# Redesigning a nanobody against a GNAT family acetyltransferase

The target, a GNAT family acetyltransferase from Roseateles toxinivorans: MQIRRASASDLPPFVALQLAGWRLAYRDLLPASLLGPQLEQEKKAFWALRFAQQTENQLLAVVSEGGKCLGLVCAFRAAPVDGGCYIEHIYVAPEAHRRGLGRELMSYAVR

The starting nanobody, numbered sequentially along its chain: EVQLVESGGGLVQAGGSLRLSCVASGIFYSLHHMAWYRQPPGNERDWVATIMGGTPNYADSVKGRFTVSRDNAKNTLYLQMNSLEPEDTATYYCWDLNRNIWGQGTLVTVSS

Structure prediction before any mutation:
């Protein structure tokens, strides 16, 4: 298991991971059409913006195992409250749940 | 912790209009992937509308009558409901798809 800052090459595998997780988790809650290409396009655009706008105050980090992406955290280290860290998004693939990866990603983001 | 609180429900006559609000409490929260669901009395929750990254989508039964929107500056999701029919009677729920959390709901009753 490895946690590191995300690079541009992490974008495609992470989007694919989140898409698969959403399609599985929400298949009985949303119409199939909303889990199709429009969701893919929205996810690509959303994360492409985040990957392109990384700054000193914005952190993207991925957790991987054997080169396979299992999750990502997007955090802001904006000034405000005592140097606090704001977690904008955190995602861990369902097959990797219950392994503490979400907690590890949050710990990485706040250090 | 993020909480979603719906409001704006009430009793309205058929043909009338209501606007529901869903306010997200929490620090620096983004309402990018949100939905409205409803639960008619004695039935399962049904999808009503979704807004994903600014793109709204609607169930066929409400298309043209309901409009979903959001105001990120106020952390508020809206559902404008027009031309209400008795079959729209339900408890309406706000849902954050990213965090998979639901509000407590607001009751809408449409009388004939």
């Amino acid at each position: 298991m490895q946690i590191r800052r995300a690079s541009a090459s992490d974008l495609p595998p992470f989007v694919a991971l989140q898409l698969a997780g959403w399609r599985l988790a929400y298949r009985d809650l949303l119409p199939a059409s909303l889990l199709g290409p429009q969701l893919e396009q929205e996810k690509k655009a959303f994360w492409a913006l985040r990957f392109a706008q990384q700054t000193e105050n914005q952190l993207l980090a991925v957790v991987s195992e054997g080169g396979k992406c299992l999750g990502l955290v997007c955090a802001f280290r904006a000034a405000p409250v005592d140097g606090g860290c704001y977690i904008e998004h955190i995602y861990v693939a369902p097959e990797a749940h219950r392994r503490g990866l979400g907690r590890e990603l949050m710990s990485y983001a706040v250090r | 912790e993020v909480q979603l609180v719906e409001s704006g429900g009430g009793l309205v006559q058929a043909g009338g209009s209501l606007r529901l609000s869903c306010v997200a409490s929490g620090i620096f929260y983004s309402l990018h992937h949100m939905a409205w669901y409803r639960q008619p009395p004695g039935n399962e929750r049904d999808w009503v509308a979704t807004i994903m990254g600014g793109t709204p989508n609607y169930a066929d039964s409400v298309k043209g009558r309901f409009t979903v929107s959001r105001d990120n500056a106020k952390n508020t999701l809206y559902l404008q409901m027009n031309s209400l029919e008795p079959e729209d009677t339900a408890t309406y729920y706000c849902w954050d798809l990213n965090r998979n959390i639901w509000g407590q709901g607001t009751l809408v009753t449409v009388s004939s």

Every structure and binding verdict here comes from computation rather than experiment.

## Round 1: serine 30 to tyrosine

Is this variant worth synthesizing for tighter binding? No, it is predicted to bind worse. Ser30, in the binder's CDR1 loop, has no consistent contact with the target, and with tyrosine there the complex cannot be modelled reliably. The ring may be too bulky for this spot.

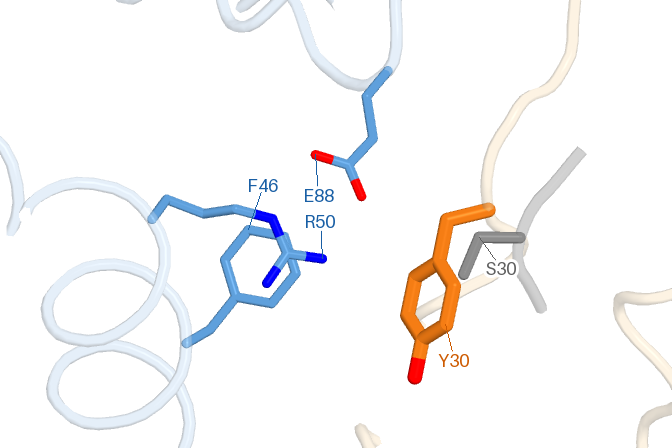
Serine 30 to tyrosine, with the old side chain in gray, the new in orange, and target Phe46, Arg50 and Glu88 in blue. These views use one predicted model apiece and draw its polar contacts as dashes; only those that persist from model to model count as bonds in the text.

## Round 2: tryptophan 95 to leucine

Does this substitution help or harm? It helps predicted binding. In CDR3, Trp95 rests against target Tyr26, Leu29 and Leu30, whereas leucine only grazes Tyr26. Lost contacts don't explain a gain, though a smaller hydrophobic side chain may let its neighbors settle better. Leu95 enters the working design.

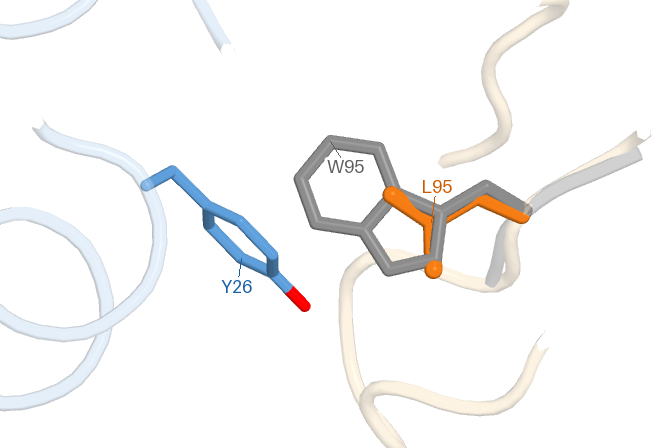
Tryptophan 95 to leucine near target Tyr26, with the old binder laid onto the new pose.

## Round 3: tyrosine 29 to phenylalanine

What does this do to affinity? It lowers predicted affinity sharply. The binder's Tyr29, in CDR1, only brushes target Tyr86 and Ile87, yet removing its hydroxyl leaves no dependable model of the complex. Such light contacts don't account for so large an effect.

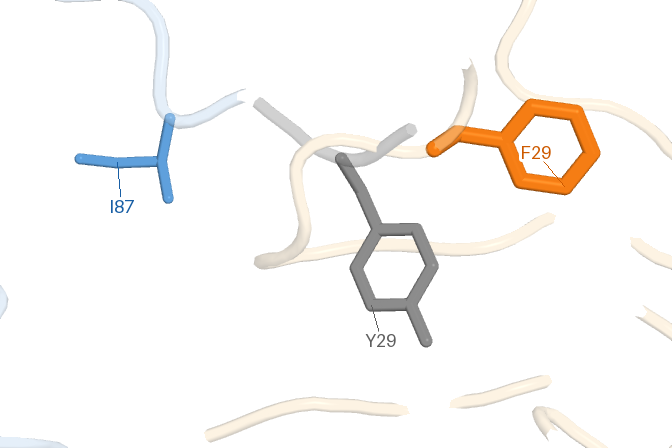
Tyrosine 29 to phenylalanine near target Ile87, with the variant laid onto the earlier pose.

## Round 4: asparagine 57 to tryptophan

Is tryptophan here worth making? No, the prediction is weaker binding. Asn57 in CDR2 lies against target Leu34. Tryptophan keeps that contact and reaches Gln38, while the binder's Thr50 and Met52 gain hydrophobic contacts. However, binder His33 loses its hydrogen bond to target Glu42, so the extra bulk may shift the binder unfavorably.

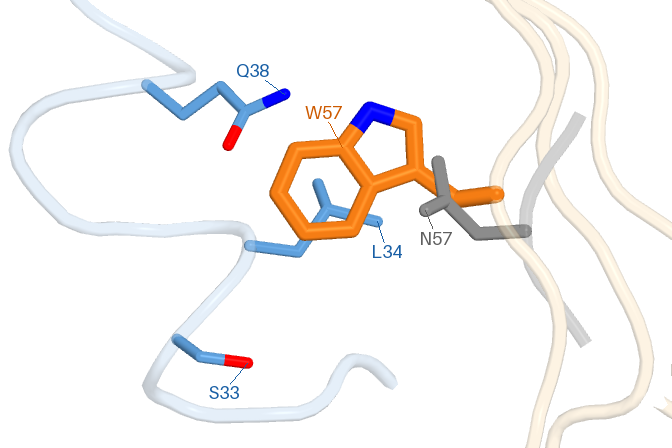
Asparagine 57 to tryptophan, with target Ser33, Leu34 and Gln38.

## Round 5: leucine 97 to phenylalanine

Is this a help or a hindrance? It harms modelled binding. Leu97 in CDR3 nestles against target Trp22 and Tyr26, and its backbone hydrogen-bonds to Tyr26. Phenylalanine preserves all this and adds target Leu30, but binder Asn100 loses its contact with Tyr26. Leucine seems to fill the space well enough already.

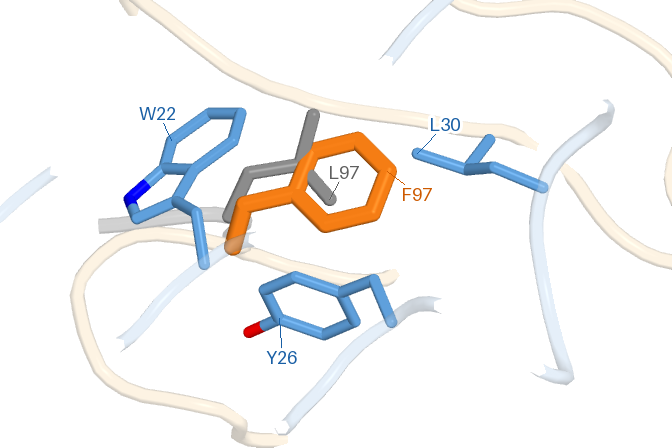
Leucine 97 to phenylalanine, with target Trp22, Tyr26 and Leu30.

## Round 6: aspartate 96 to glycine

How does affinity respond? In the prediction, it hardly moves. This CDR3 position skims target Tyr26 with either residue, suggesting that the acidic side chain contributes little. The working design keeps Asp96.

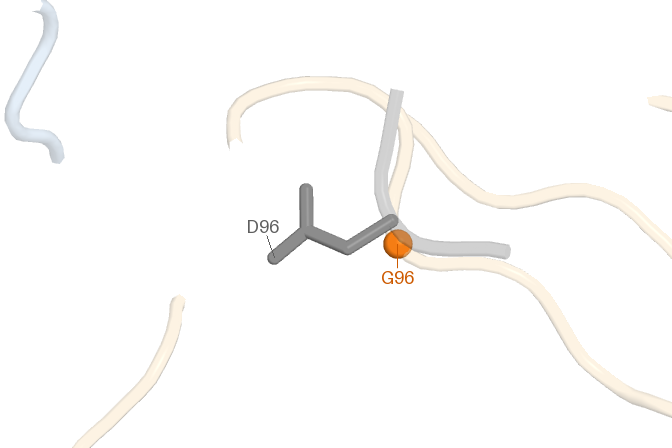
Aspartate 96 to glycine, with no target residue close enough to draw.

## Round 7: tyrosine 29 to methionine

Would this variant repay synthesis? No, it is expected to bind far worse. Tyrosine's faint contacts with target Tyr86 and Ile87 again give way to an uncertain pose. Neither a flexible hydrophobic chain nor a plain ring replaces it, which hints that the hydroxyl-bearing ring matters as a whole.

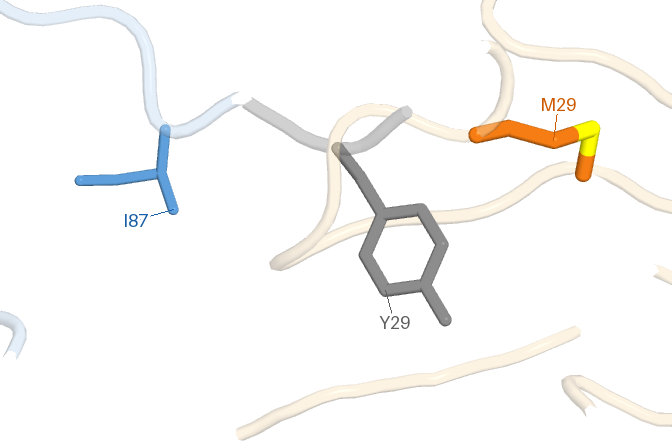
Tyrosine 29 to methionine near target Ile87, with the variant laid onto the earlier pose.

## Round 8: asparagine 57 to isoleucine

Does isoleucine help or harm? It harms predicted binding, and it meets target Leu34 more loosely than asparagine does. Binder Ser30 gains a backbone hydrogen bond with target Ile87 and binder Arg99 reaches Ile90, but His33 again loses its bond to target Glu42. Both hydrophobic replacements at 57 thus appear to disturb the fit elsewhere.

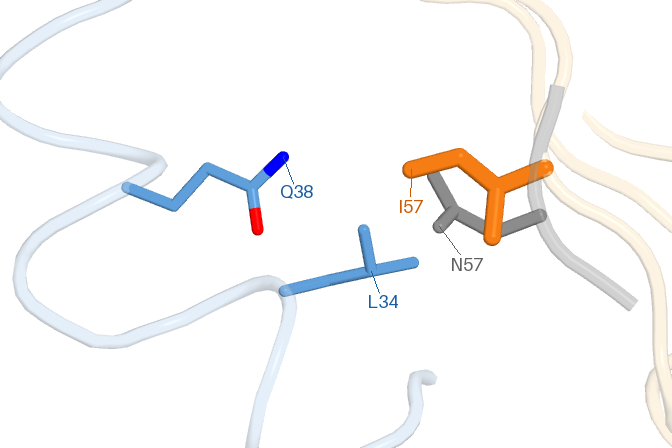
Asparagine 57 to isoleucine, with target Leu34 and Gln38.

## Round 9: histidine 32 to aspartate

What happens to affinity? The computed value stays about the same. His32 in CDR1 leans on target Phe46 and hydrogen-bonds to Glu88. Aspartate keeps only the Phe46 contact, so that bond looks dispensable. His32 stays.

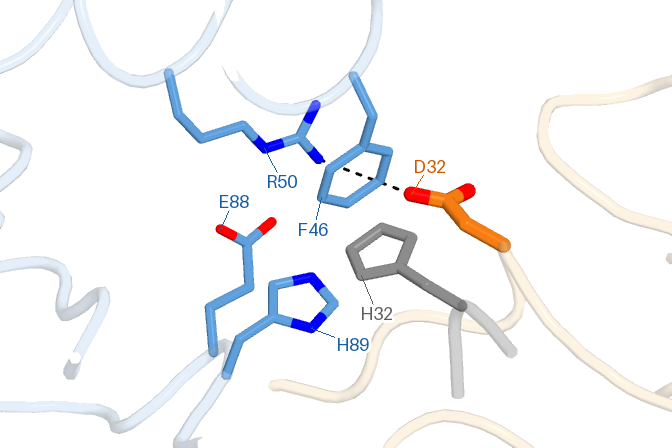
Histidine 32 to aspartate, with target Phe46, Arg50, Glu88 and His89.

## Round 10: asparagine 98 to glycine

Is this one worth making for a tighter grip? Probably not, as predicted binding looks unchanged. Asn98 in CDR3 hydrogen-bonds to target Gln18, Trp22 and His89, while glycine merely brushes Trp22 and Tyr26. Those bonds may only repay the cost of pulling polar groups out of water. Asn98 is retained.

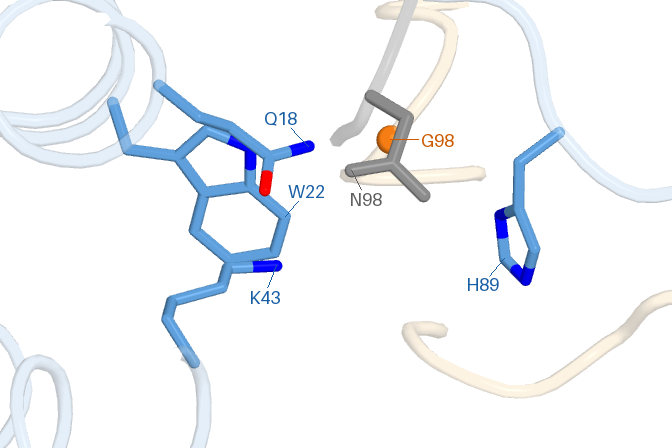
Asparagine 98 to glycine, with target Gln18, Trp22, Lys43 and His89.

## Round 11: histidine 33 to phenylalanine

Does this work for or against binding? For it, by the prediction. His33 in CDR1 sits against target Trp22, Glu42 and Phe46, hydrogen-bonding to Glu42 and Lys43. Phenylalanine gives up the bonds but presses against all four residues, and binder Thr55 now hydrogen-bonds to Glu42. A nonpolar ring probably suits the two aromatic neighbors and the carbon stretches of the charged side chains. Phe33 joins Leu95 in the working design.

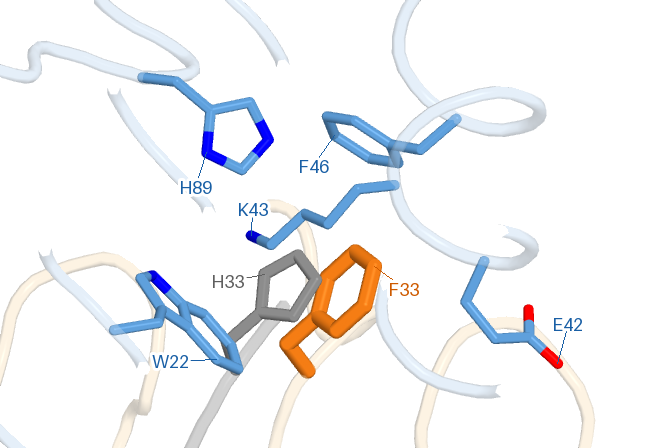
Histidine 33 to phenylalanine, with target Trp22, Glu42, Lys43, Phe46 and His89.

## Round 12: tyrosine 29 to phenylalanine

With Phe33 in place, what does this do to affinity? It lowers it in the model. Neither ring holds a lasting contact with the target. Binder Phe28, Leu31 and Met52 gain contacts with target Phe76, Arg50 and Glu42 respectively, while Asn98 loses a hydrogen bond to target Lys43. The effect looks indirect, perhaps acting through the shape of CDR1.

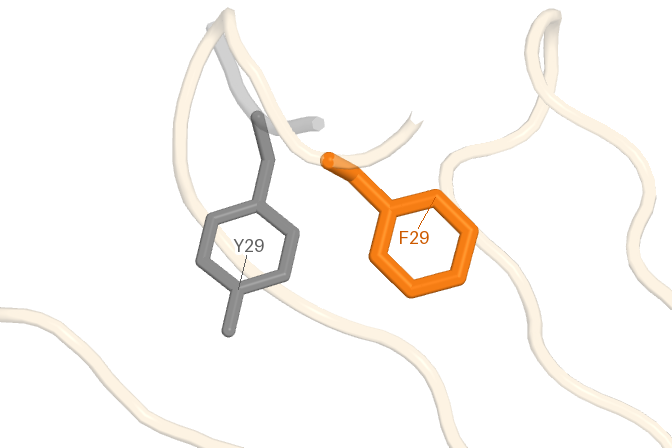
Tyrosine 29 to phenylalanine, with the old binder laid onto the new pose and no target residue close enough to draw.

## Round 13: threonine 50 to valine

Is valine worth synthesizing? No, it is predicted to bind less well. Thr50 in CDR2 lightly touches target Leu30 and Leu34, and the similarly shaped valine settles against Leu30 alone. A hydrophobic group beside leucines seems a natural match, and the contacts don't explain the decline.

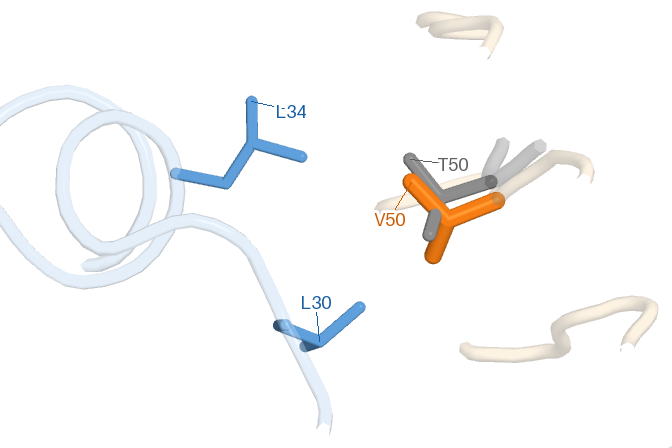
Threonine 50 to valine, with target Leu30 and Leu34.

## Round 14: phenylalanine 33 to methionine

Does methionine help or harm? It greatly harms predicted binding. Of phenylalanine's partners on the target, it keeps Trp22 and drops Glu42, Lys43 and Phe46. Binder Thr55 and Asn100 also lose their holds on target Glu42 and Tyr26, although Tyr29 gains Phe76 and Tyr86. Histidine and phenylalanine both span this site, so it likely needs a flat ring as well as hydrophobicity.

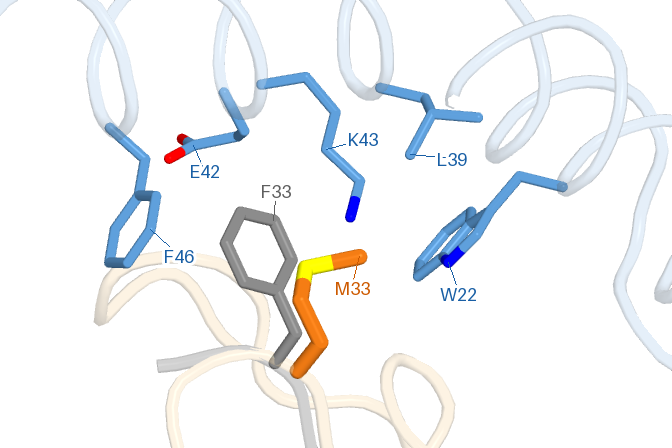
Phenylalanine 33 to methionine, with target Trp22, Leu39, Glu42, Lys43 and Phe46.

## Round 15: glycine 53 to aspartate

Where does this take affinity? Steeply down, in the prediction. Gly53 in CDR2 just reaches target Glu42, whereas aspartate lies against Phe46. Binder His32 and Phe33 pick up target His89, but Thr55 loses its bond to Glu42, and Asn98 lets go of Lys43 and His89. Added bulk and a negative charge near Glu42 could both be responsible.

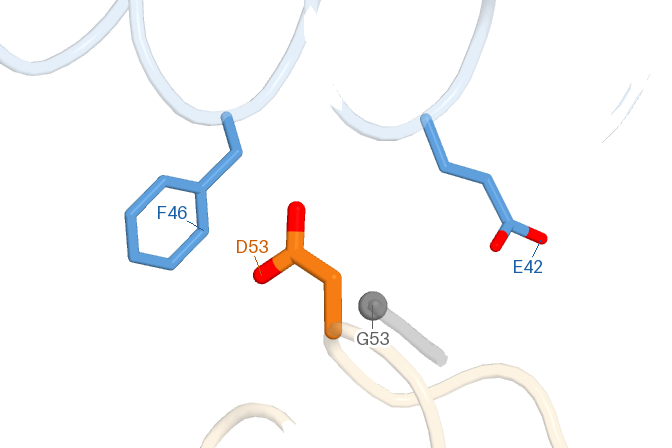
Glycine 53 to aspartate, with target Glu42 and Phe46.

## Round 16: serine 30 to glycine

Does this variant merit synthesis? Yes, probably, since it is predicted to bind better. Ser30 now grazes target Phe46, Arg50, Glu88 and His89. Glycine makes no persistent contact, but neighboring binder Tyr29 gains one with target Phe76. Given tyrosine's result at position 30, a small, flexible residue may help CDR1 seat itself. Gly30 is carried forward.

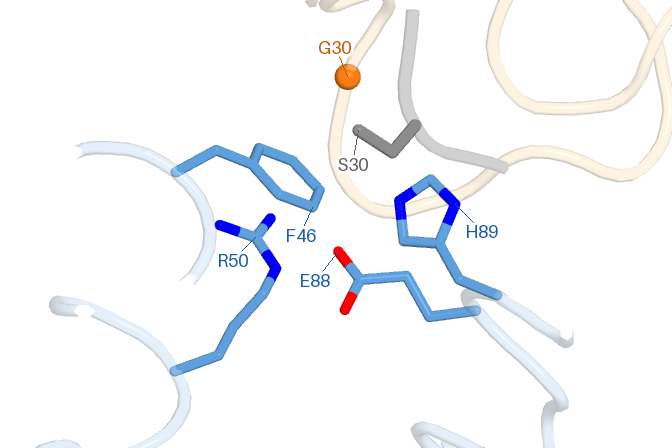
Serine 30 to glycine, with target Phe46, Arg50, Glu88 and His89.

## Round 17: tyrosine 29 to phenylalanine

Next to Gly30, does this help or harm? It harms modelled binding severely. Tyr29 now rests on target Phe76 and Tyr86, and phenylalanine holds neither. Binder Ile27, His32 and Met52 find new contacts, but Phe28 leaves target Tyr86, Trp47 leaves Leu30, and Asn98 loses its bond to Lys43. The hydroxyl seems to help organize the interface, though no hydrogen bond from it to the target is evident.

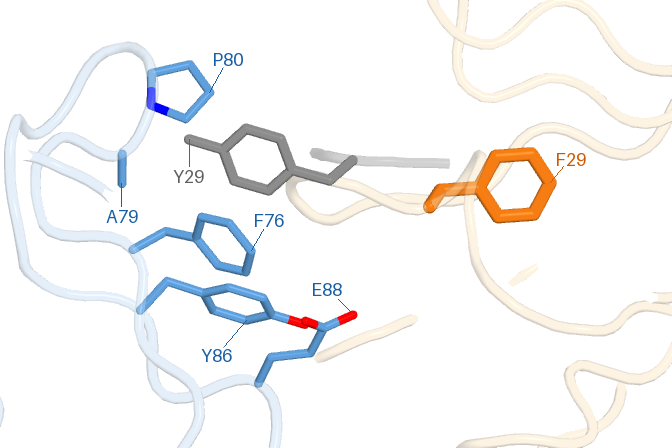
Tyrosine 29 to phenylalanine, with target Phe76, Ala79, Pro80, Tyr86 and Glu88.

## What this target wants

The best design combines tryptophan 95 to leucine, histidine 33 to phenylalanine and serine 30 to glycine. It is predicted to bind far better than the start, with moderate confidence in the modelled interface.

Its sequence: EVQLVESGGGLVQAGGSLRLSCVASGIFYGLHFMAWYRQPPGNERDWVATIMGGTPNYADSVKGRFTVSRDNAKNTLYLQMNSLEPEDTATYYCLDLNRNIWGQGTLVTVSS

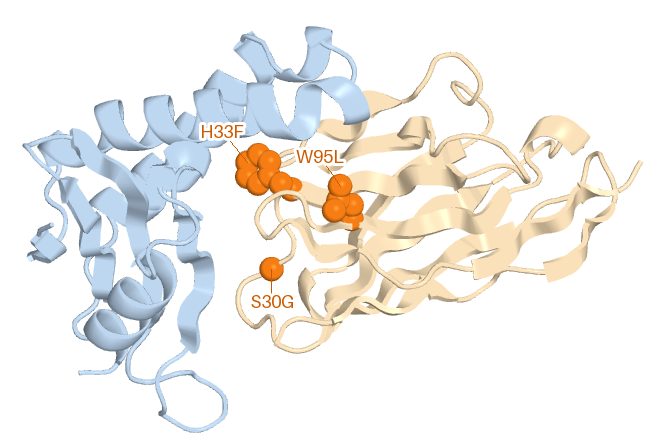
The final complex, with the target in pale blue, the binder in pale orange and the changed side chains as orange spheres.

The predictions favor a nonpolar aromatic ring at binder position 33, against the target's helical Trp22, Glu42, Lys43 and Phe46. They favor tyrosine specifically at 29, which joins Phe28 on the target's strands around Tyr86, with glycine following at 30. Near target Tyr26, leucine does better than the larger aromatics tried at 95 and 97.

Several untested binder residues complete the modelled interface. Framework Tyr37, Trp47 and Trp102 cover the target's hydrophobic stretch from Leu29 to Leu34, while Thr55 hydrogen-bonds to target Glu42 and Arg99 to the backbone of Glu88. Positions 32, 96 and 98 each tolerate the one substitution tried.

The predictions argue against replacing the binder's Tyr29, adding bulk at 30, losing the ring at 33, putting aspartate at 53, or swapping polar Thr50 and Asn57 for hydrophobic residues. On this surface, they reward a well-seated binder more than added contacts.